# Fitting a minibinder to a Loktanella peptidase domain

This site on the Peptidase S24/S26A/S26B/S26C domain-containing protein from Loktanella mixes aromatic side chains, positive charges and exposed backbone. A binder must make up for the water it displaces from each. The effects described here, structures and outcomes alike, are computed rather than measured.

Target sequence: MYFGPPRQFAPSDASQEEADDQEFVKVRRYDVKLSAGPGLNGDNSAPLAPVAFRAAWMTSAGLIADKCCVLGVQGDSMLPTLSDGDLVLVDERQTTLRDRGVYAFVDVTGDARIKRLERLDDQLLIRSDNPDHAIEIRKPAEANLIRLIGKVVWSGHSWR

Starting binder sequence: ETKTVTVTLEDEDGNTITVEAELELEDGEIVAADATAYDEDGNEIDLSDAPDSEASSDGFSVNLFNGFVTISRDDDESQIVIGPDASSQ

This is the structural model for those sequences.
């Protein structure tokens, strides 16, 4: 068992939420299949059981637990990057498309999706890492109908 | 309440790796955990050196992937993720 003091990487490491190296924090978790409702924003929905992460690790990664969520990956569209059944940790503060990151979002259909997003000129490109899945292109009016949940910043593989 | 879960994993060459997880439970929920891996000779090894694999014991699953350990209750009602040391960049 590791009992050493936490490593903290901050130019200003004042006020942390009483984190120590043995403390865990819960991150809310949602089923992607239930995205049609209003629940992905943490309102009155019945989310899945939360996932606990070591507080020191979240701090070292620059993450804030109550600004993150956990989603499950369904299907093969993001192979080989993400497999069916994987968990992803989504940082809900990162909703600006700065590079070709992997993002979770709610499409106009109400479905939550996990895809590689890129803004090119004024269009939104929705890419599947699996080449068997076609790229989707949204013009600005259509792109504005999409609600970003956040950027995928960690994934865990399940052998279920 | 404190519980110890021990699982055995095999690497690609058939070598045995033992993972011992110490869990803290509150009302059946995993609220804290730590894990230690041992080689077949009983020497402690870094979790990042253990094979990516999964095994179950005593109603819990222990999953190793890219140096992260995920411990889950088998009914999927409680999960905890133990990351590598915070010194990595």
């Amino acid at each position: 068992m590791y009992f050493g003091p936490p490593r903290q990487f901050a130019p200003s490491d004042a006020s942390q939420e009483e984190a120590d190296d043995q403390e865990f924090v819960k991150v809310r978790r949602y089923d992607v299949k239930l995205s049609a409702g209003p629940g992905l924003n943490g309102d009155n929905s019945a989310p899945l059981a939360p996932v606990a992460f070591r507080a020191a690790w979240m701090t070292s990664a620059g993450l804030i637990a109550d600004k993150c969520c956990v989603l499950g990956v369904q299907g093969d569209s993001m192979l080989p990057t993400l497999s069916d059944g994987d968990l992803v940790l989504v940082d809900e503060r990162q909703t600006t498309l700065r590079d070709r990151g992997v993002y979770a979002f709610v499409d106009v259909t109400g479905d939550a999706r996990i895809k590689r997003l890129e803004r090119l000129d004024d269009q939104l490109l929705i890419r599947s890492d699996n080449p068997d899945h076609a790229i989707e292109i949204r013009k600005p009016a259509e792109a504005n109908l999409i609600r970003l949940i956040g950027k995928v910043v960690w994934s865990g593989h399940s052998w279920r | 309440e404190t519980k110890t879960v021990t699982v055995t994993l095999e690497d690609e060459d058939g070598n045995t790796i033992t993972v011992e997880a110490e869990l803290e439970l509150e009302d059946g929920e995993i609220v804290a955990a730590d894990a230690t891996a041992y080689d077949e000779d009983g020497n402690e090894i870094d979790l990042s050196d253990a094979p990516d694999s999964e095994a179950s014991s005593d109603g819990f699953s222990v999953n190793l992937f890219n140096g992260f350990v995920t411990i889950s209750r088998d009914d999927d009602e409680s999960q905890i993720v133990i990351g590598p040391d915070a010194s990595s960049q």

Each variant is built on and compared with the incumbent, the best design so far. Residues belong to the binder unless identified as the target's.

## 1. Q79I

Q: What does Q79I, in strand 7, do?

A: Predicted binding is improved, and I79 is kept. Like glutamine, isoleucine rests against target V51 and hydrogen-bonds backbone to backbone with target A52. Its nonpolar, branched side chain probably suits this strand pairing better.

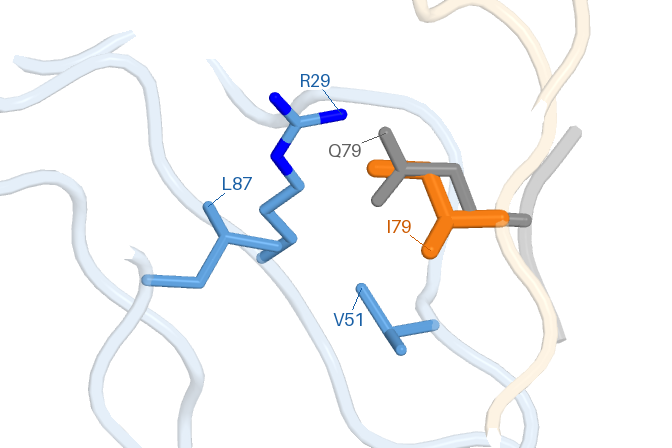
Q79I is shown with the old side chain gray, the new one orange, and target R29, V51 and L87 blue. Dashes in these pictures mark polar contacts in a single prediction; the description keeps to bonds found in a majority of the models.

## 2. I82V, G83P, A86P

Q: How does I82V in strand 7 fare with G83P and A86P just beyond it?

A: The variant comes out ahead in the prediction and becomes the incumbent. Where G83 only grazes target W57, P83 nestles against target R54 and W57. V82 loosens its contact with target F24, P86 has no lasting partner, and F65 leaves target W159. The ring of P83 may outweigh these losses, but its contribution is not isolated.

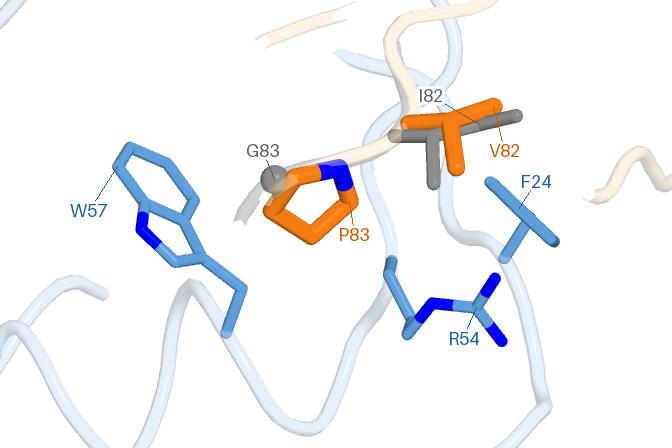
I82V and G83P appear with target F24, R54 and W57, the old binder overlaid on the new pose.

## 3. E77G

Q: What follows from the loop substitution E77G?

A: Predicted binding is greatly reduced, and no reliable binding arrangement emerges. E77 merely brushes target A49, so contacts do not explain this. Glycine may make the loop too flexible, or the negative charge may matter.

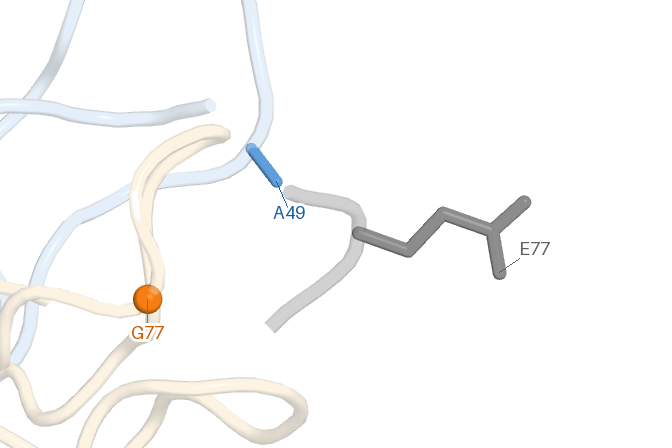
E77G appears with target A49, the variant overlaid on the earlier pose.

## 4. E29D, I79V, I80V

Q: What if E29D, I79V and I80V shorten side chains in strands 3 and 7?

A: The variant falls far behind in the prediction. D29 loses the salt bridge to target K26. V79 keeps target V51 but loses target L87, which the incumbent's I79 reaches, while V80 still meets target F24 and A52. D76 also loses its backbone hydrogen bond to target R29. Insufficient reach is a plausible cause.

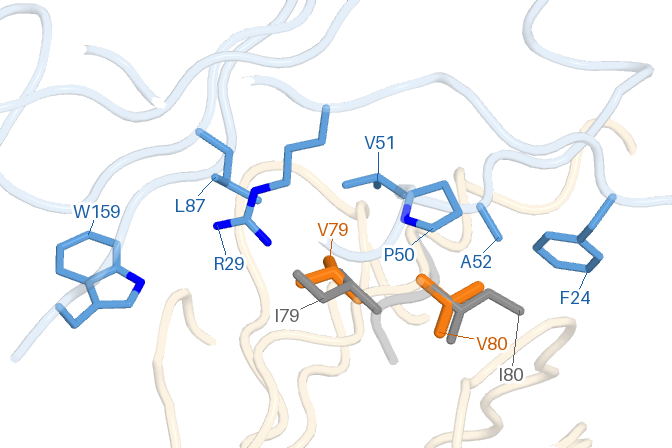
I79V and I80V appear among target F24, R29, P50, V51, A52, L87 and W159.

## 5. T70V, I79Q, V81I, P86A

Q: How do strand substitutions T70V and V81I combine with the reversions I79Q and P86A?

A: They are predicted to destabilize the complex severely, leaving the binder's placement uncertain. I79Q undoes an earlier gain, and isoleucine may crowd the spot where V81 meets target F53 and W154. T70 and P86 have little contact to lose.

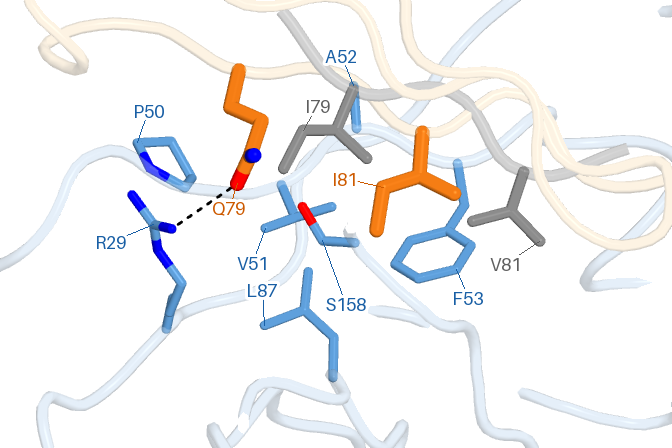
V81I and I79Q appear among target R29, P50, V51, A52, F53, L87 and S158.

## 6. V19L, D74E

Q: What comes of V19L in strand 2 with D74E in a loop?

A: Predicted binding is essentially unchanged, and the incumbent stays. Position 19 remains off the interface, the longer E74 just skims target W159, and N63 gains contact with target H157.

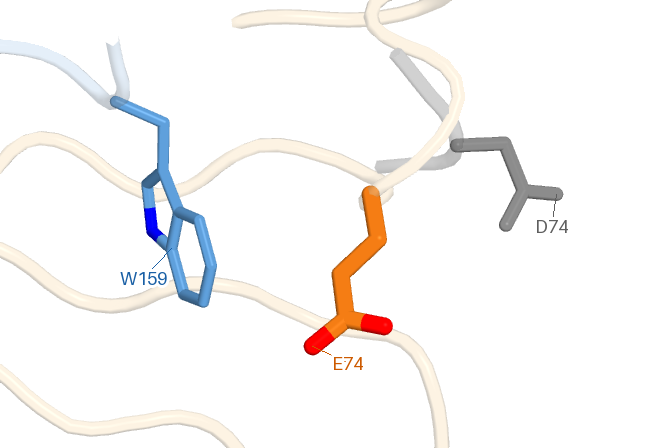
D74E is shown beside target W159.

## 7. F65N, V81M

Q: What about F65N and V81M, in strands 5 and 7?

A: Predicted binding drops sharply, with no dependable pose. In the incumbent, F65 lies against target S155 and H157, and V81 against target F53 and W154. Small, polar asparagine may cover its patch poorly, or flexible methionine may fit less well.

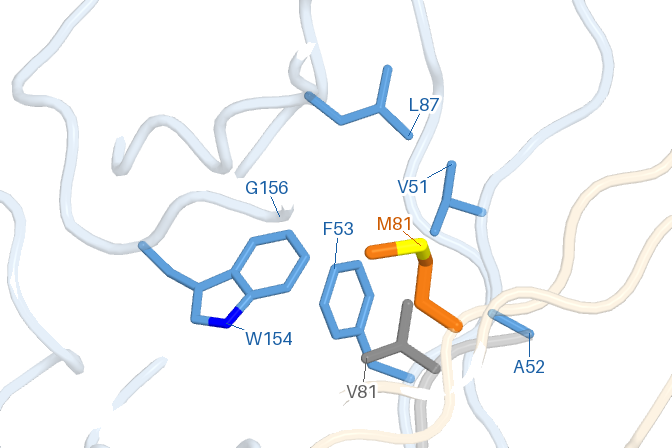
V81M appears among target V51, A52, F53, L87, W154 and G156.

## 8. V19L

Q: What does V19L do alone?

A: It comes out about level in the prediction and is not kept. Neither side chain engages the target. N63 trades its hydrogen bond to the backbone of target H157 for packing against that residue.

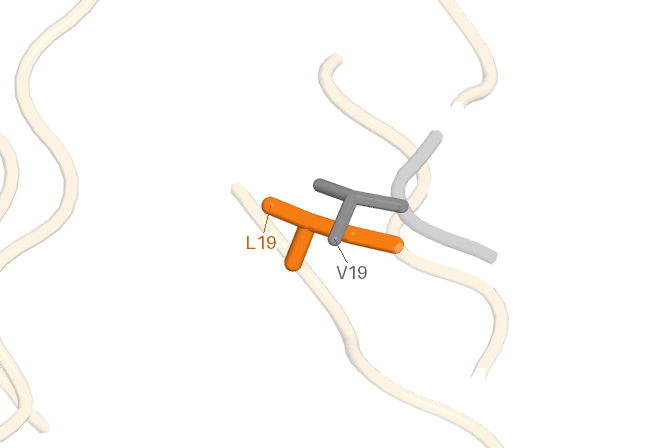
V19L is shown with no target residue near enough to draw.

## 9. S48E, E77G

Q: What happens when another loop substitution, S48E, accompanies E77G?

A: The variant lands far behind in the prediction and cannot be placed reliably. S48 has no lasting target contact. E77G alone does similar harm, and adding a negative charge here does not offset it.

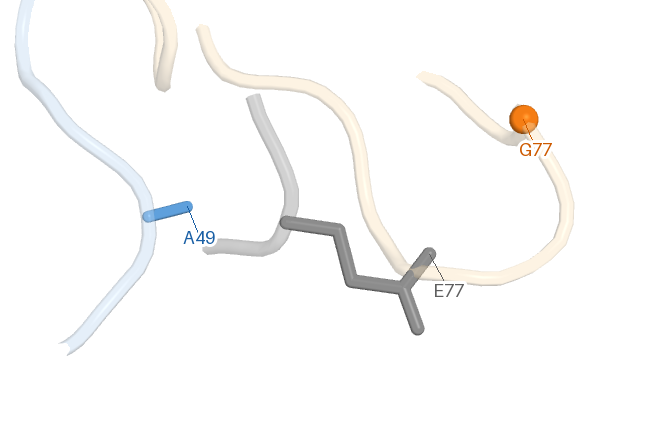
E77G is shown near target A49, with the variant superposed on the earlier pose.

## 10. T8E, D76N

Q: How do T8E in strand 1 and D76N in a loop fare?

A: Predicted binding is reduced. D76 forms salt bridges with target R29 and R160, plus a backbone hydrogen bond to the former. Neutral N76 only grazes target A49, and the binder shifts, bringing D52 against target W159. Position 8 is off the interface, so the lost bridges are the likelier cause.

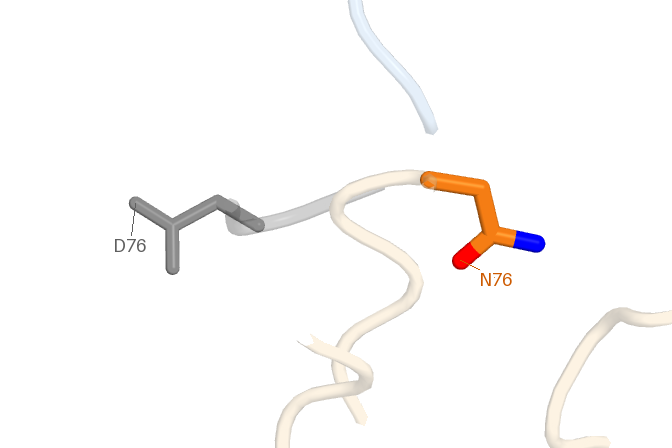
D76N is shown with the old binder overlaid on the new pose and no target residue within drawing range.

## 11. F68I, I80T, V81I, P83A

Q: What do F68I, I80T, V81I and P83A do in and just after strands 6 and 7?

A: They are predicted to destabilize the complex greatly, and no trustworthy pose results. In the incumbent, F68 meets target W57 and W154, I80 meets target F24, and V81 and P83 also touch target aromatics. Reshaping so much nonpolar surface probably spoils the fit.

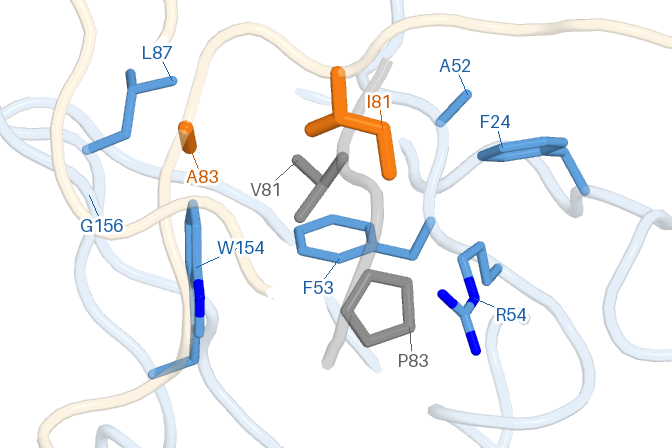
V81I and P83A appear among target F24, A52, F53, R54, L87, W154 and G156.

## 12. E20V, E44Q, S72Y, V81M

Q: What results from E44Q in a loop with E20V, S72Y and V81M in strands?

A: Predicted binding is much reduced. Positions 20 and 44 stay off the interface, Y72 gains contact with target R160, and M81 retains valine's partners. The contacts do not explain the loss, although V81M also occurs in variant 7.

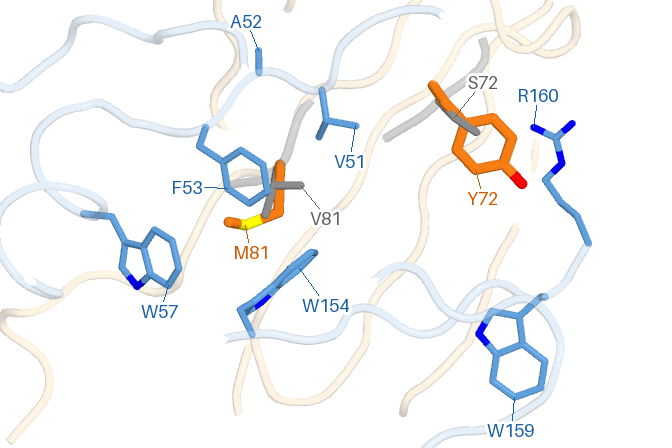
V81M and S72Y appear among target V51, A52, F53, W57, W154, W159 and R160.

## 13. T70L, D76N, E77G

Q: What if T70L in strand 6 joins D76N and E77G?

A: The variant trails far behind in the prediction, with no settled placement. T70 only brushes target W154, whereas D76 holds target R29 and R160. E77G alone causes a large loss, so the effect of T70L is unknown.

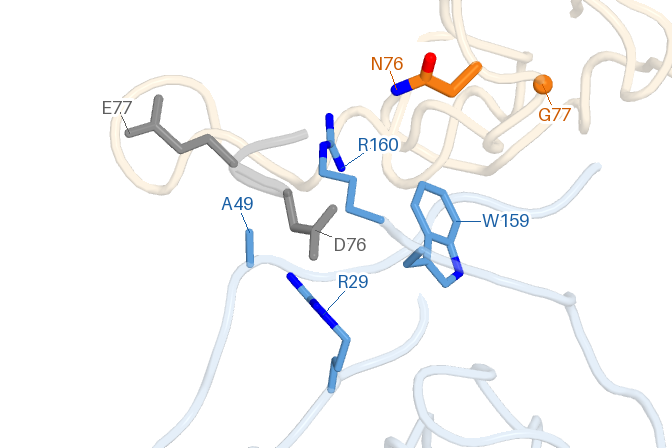
D76N and E77G appear with target R29, A49, W159 and R160, the variant overlaid on the earlier pose.

## 14. P51A, D76N

Q: How does the loop pair P51A and D76N perform?

A: It is predicted to destabilize the complex. Position 51 has no lasting target partner either way. The binder shifts, and N76 exchanges the links to target R29 and R160 for a glancing touch on target A49.

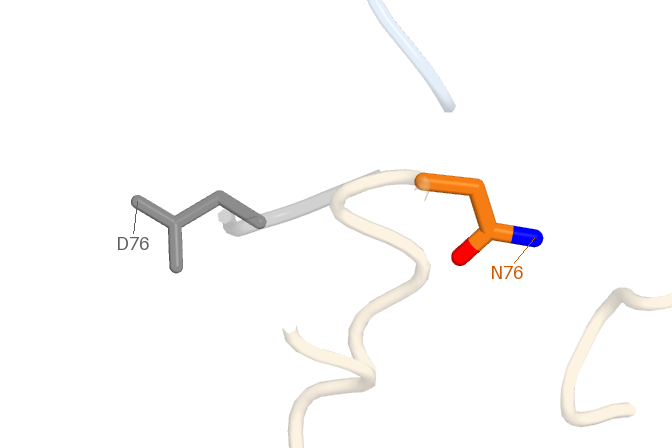
D76N appears with the old binder superposed on the new pose and no target residue close enough to include.

## 15. D76N

Q: What does D76N do by itself?

A: Predicted binding is reduced. The salt bridges to target R29 and R160 vanish again and the binder moves. Asparagine is close to aspartate in size, which points to charge as the cause. This substitution could account for variants 10 and 14.

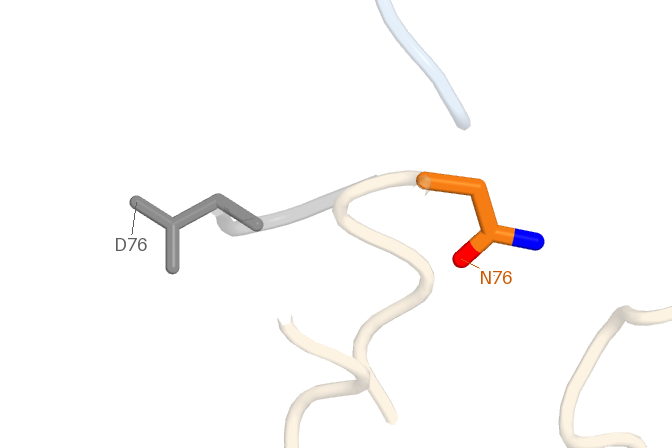
D76N is drawn without nearby target residues, the old binder overlaid on the new pose.

## 16. E1S, T8E, V19L, E54S

Q: What is the effect of the strand substitutions E1S, T8E, V19L and E54S?

A: Predicted binding is improved, and all are carried forward. S54 gives up glutamate's hydrogen bond to target S158, while the other positions remain off the interface. The binder shifts, and N63 rests against target H157 instead of bonding to its backbone. Releasing E54 may allow better seating, but the contacts offer no clear explanation.

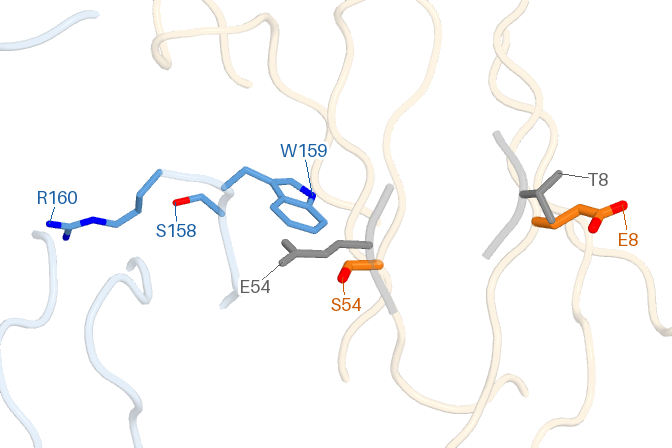
E54S and T8E are shown with target S158, W159 and R160.

## 17. S61W, F65L

Q: What do S61W and F65L do in strand 5?

A: They are predicted to stabilize the complex, and both are kept. S61 touches target W159, whereas W61 lies against target R160, possibly attracting its positive charge to the aromatic ring. L65 keeps target H157 and exchanges target S155 for G156. D52 now contacts and hydrogen-bonds to target H157, and N63 reaches target S158. Neither substitution is tested alone.

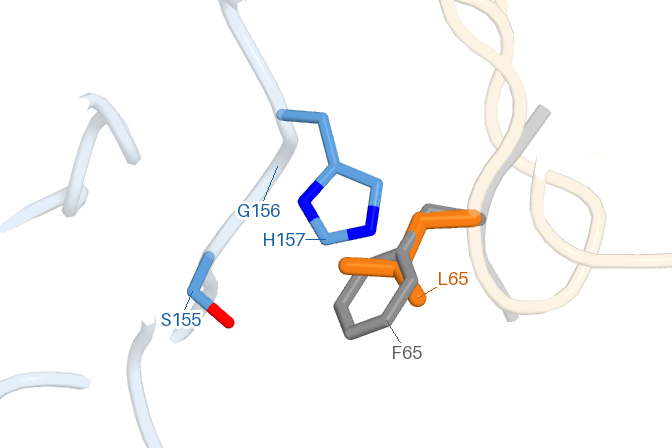
F65L appears beside target S155, G156 and H157.

## The resulting design

Variant 17 is the best overall, far ahead of the start in the prediction and with a confidently modelled interface. It carries E1S, T8E, V19L, E54S, S61W, F65L, Q79I, I82V, G83P and A86P.

Final binder sequence: STKTVTVELEDEDGNTITLEAELELEDGEIVAADATAYDEDGNEIDLSDAPDSSASSDGFWVNLLNGFVTISRDDDESIIVVPPDPSSQ

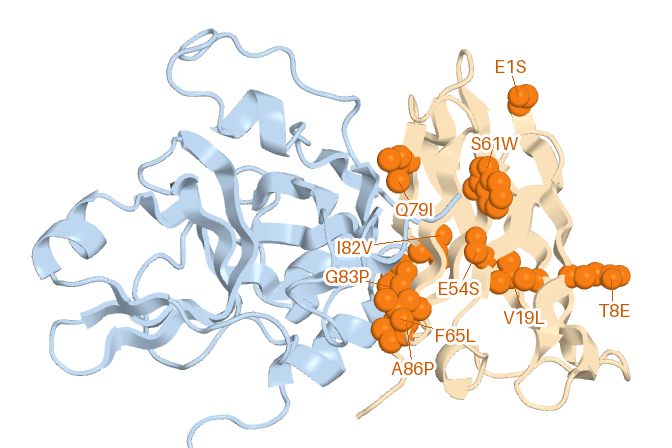
The final complex shows the target in pale blue, the binder in pale orange, and side chains that differ from the start as orange spheres.

## What this target wants

The predictions favor a nonpolar binder strand paired with the backbone of target A52. I79 covers target V51 and L87, I80 covers target F24, and V81 meets target F53 and W154. F68 and P83 extend this surface over target W57.

Around that core, they favor acidic partners for the target's positive charges, most clearly D76 for target R29 and R160. E29 likewise pairs with target K26, and D34 with target R54. Along the target's C-terminal stretch, the favored design combines aromatic W61 and nonpolar L65 with hydrogen bonds from D52, N63, S72 and the backbone of R73 and D74.

The predictions argue most directly against glycine at 77 and neutral asparagine at 76. They also disfavor glutamine at 79. Enlarging V81, or shortening E29, I79 and I80, looks risky too, although that evidence comes only from combined substitutions.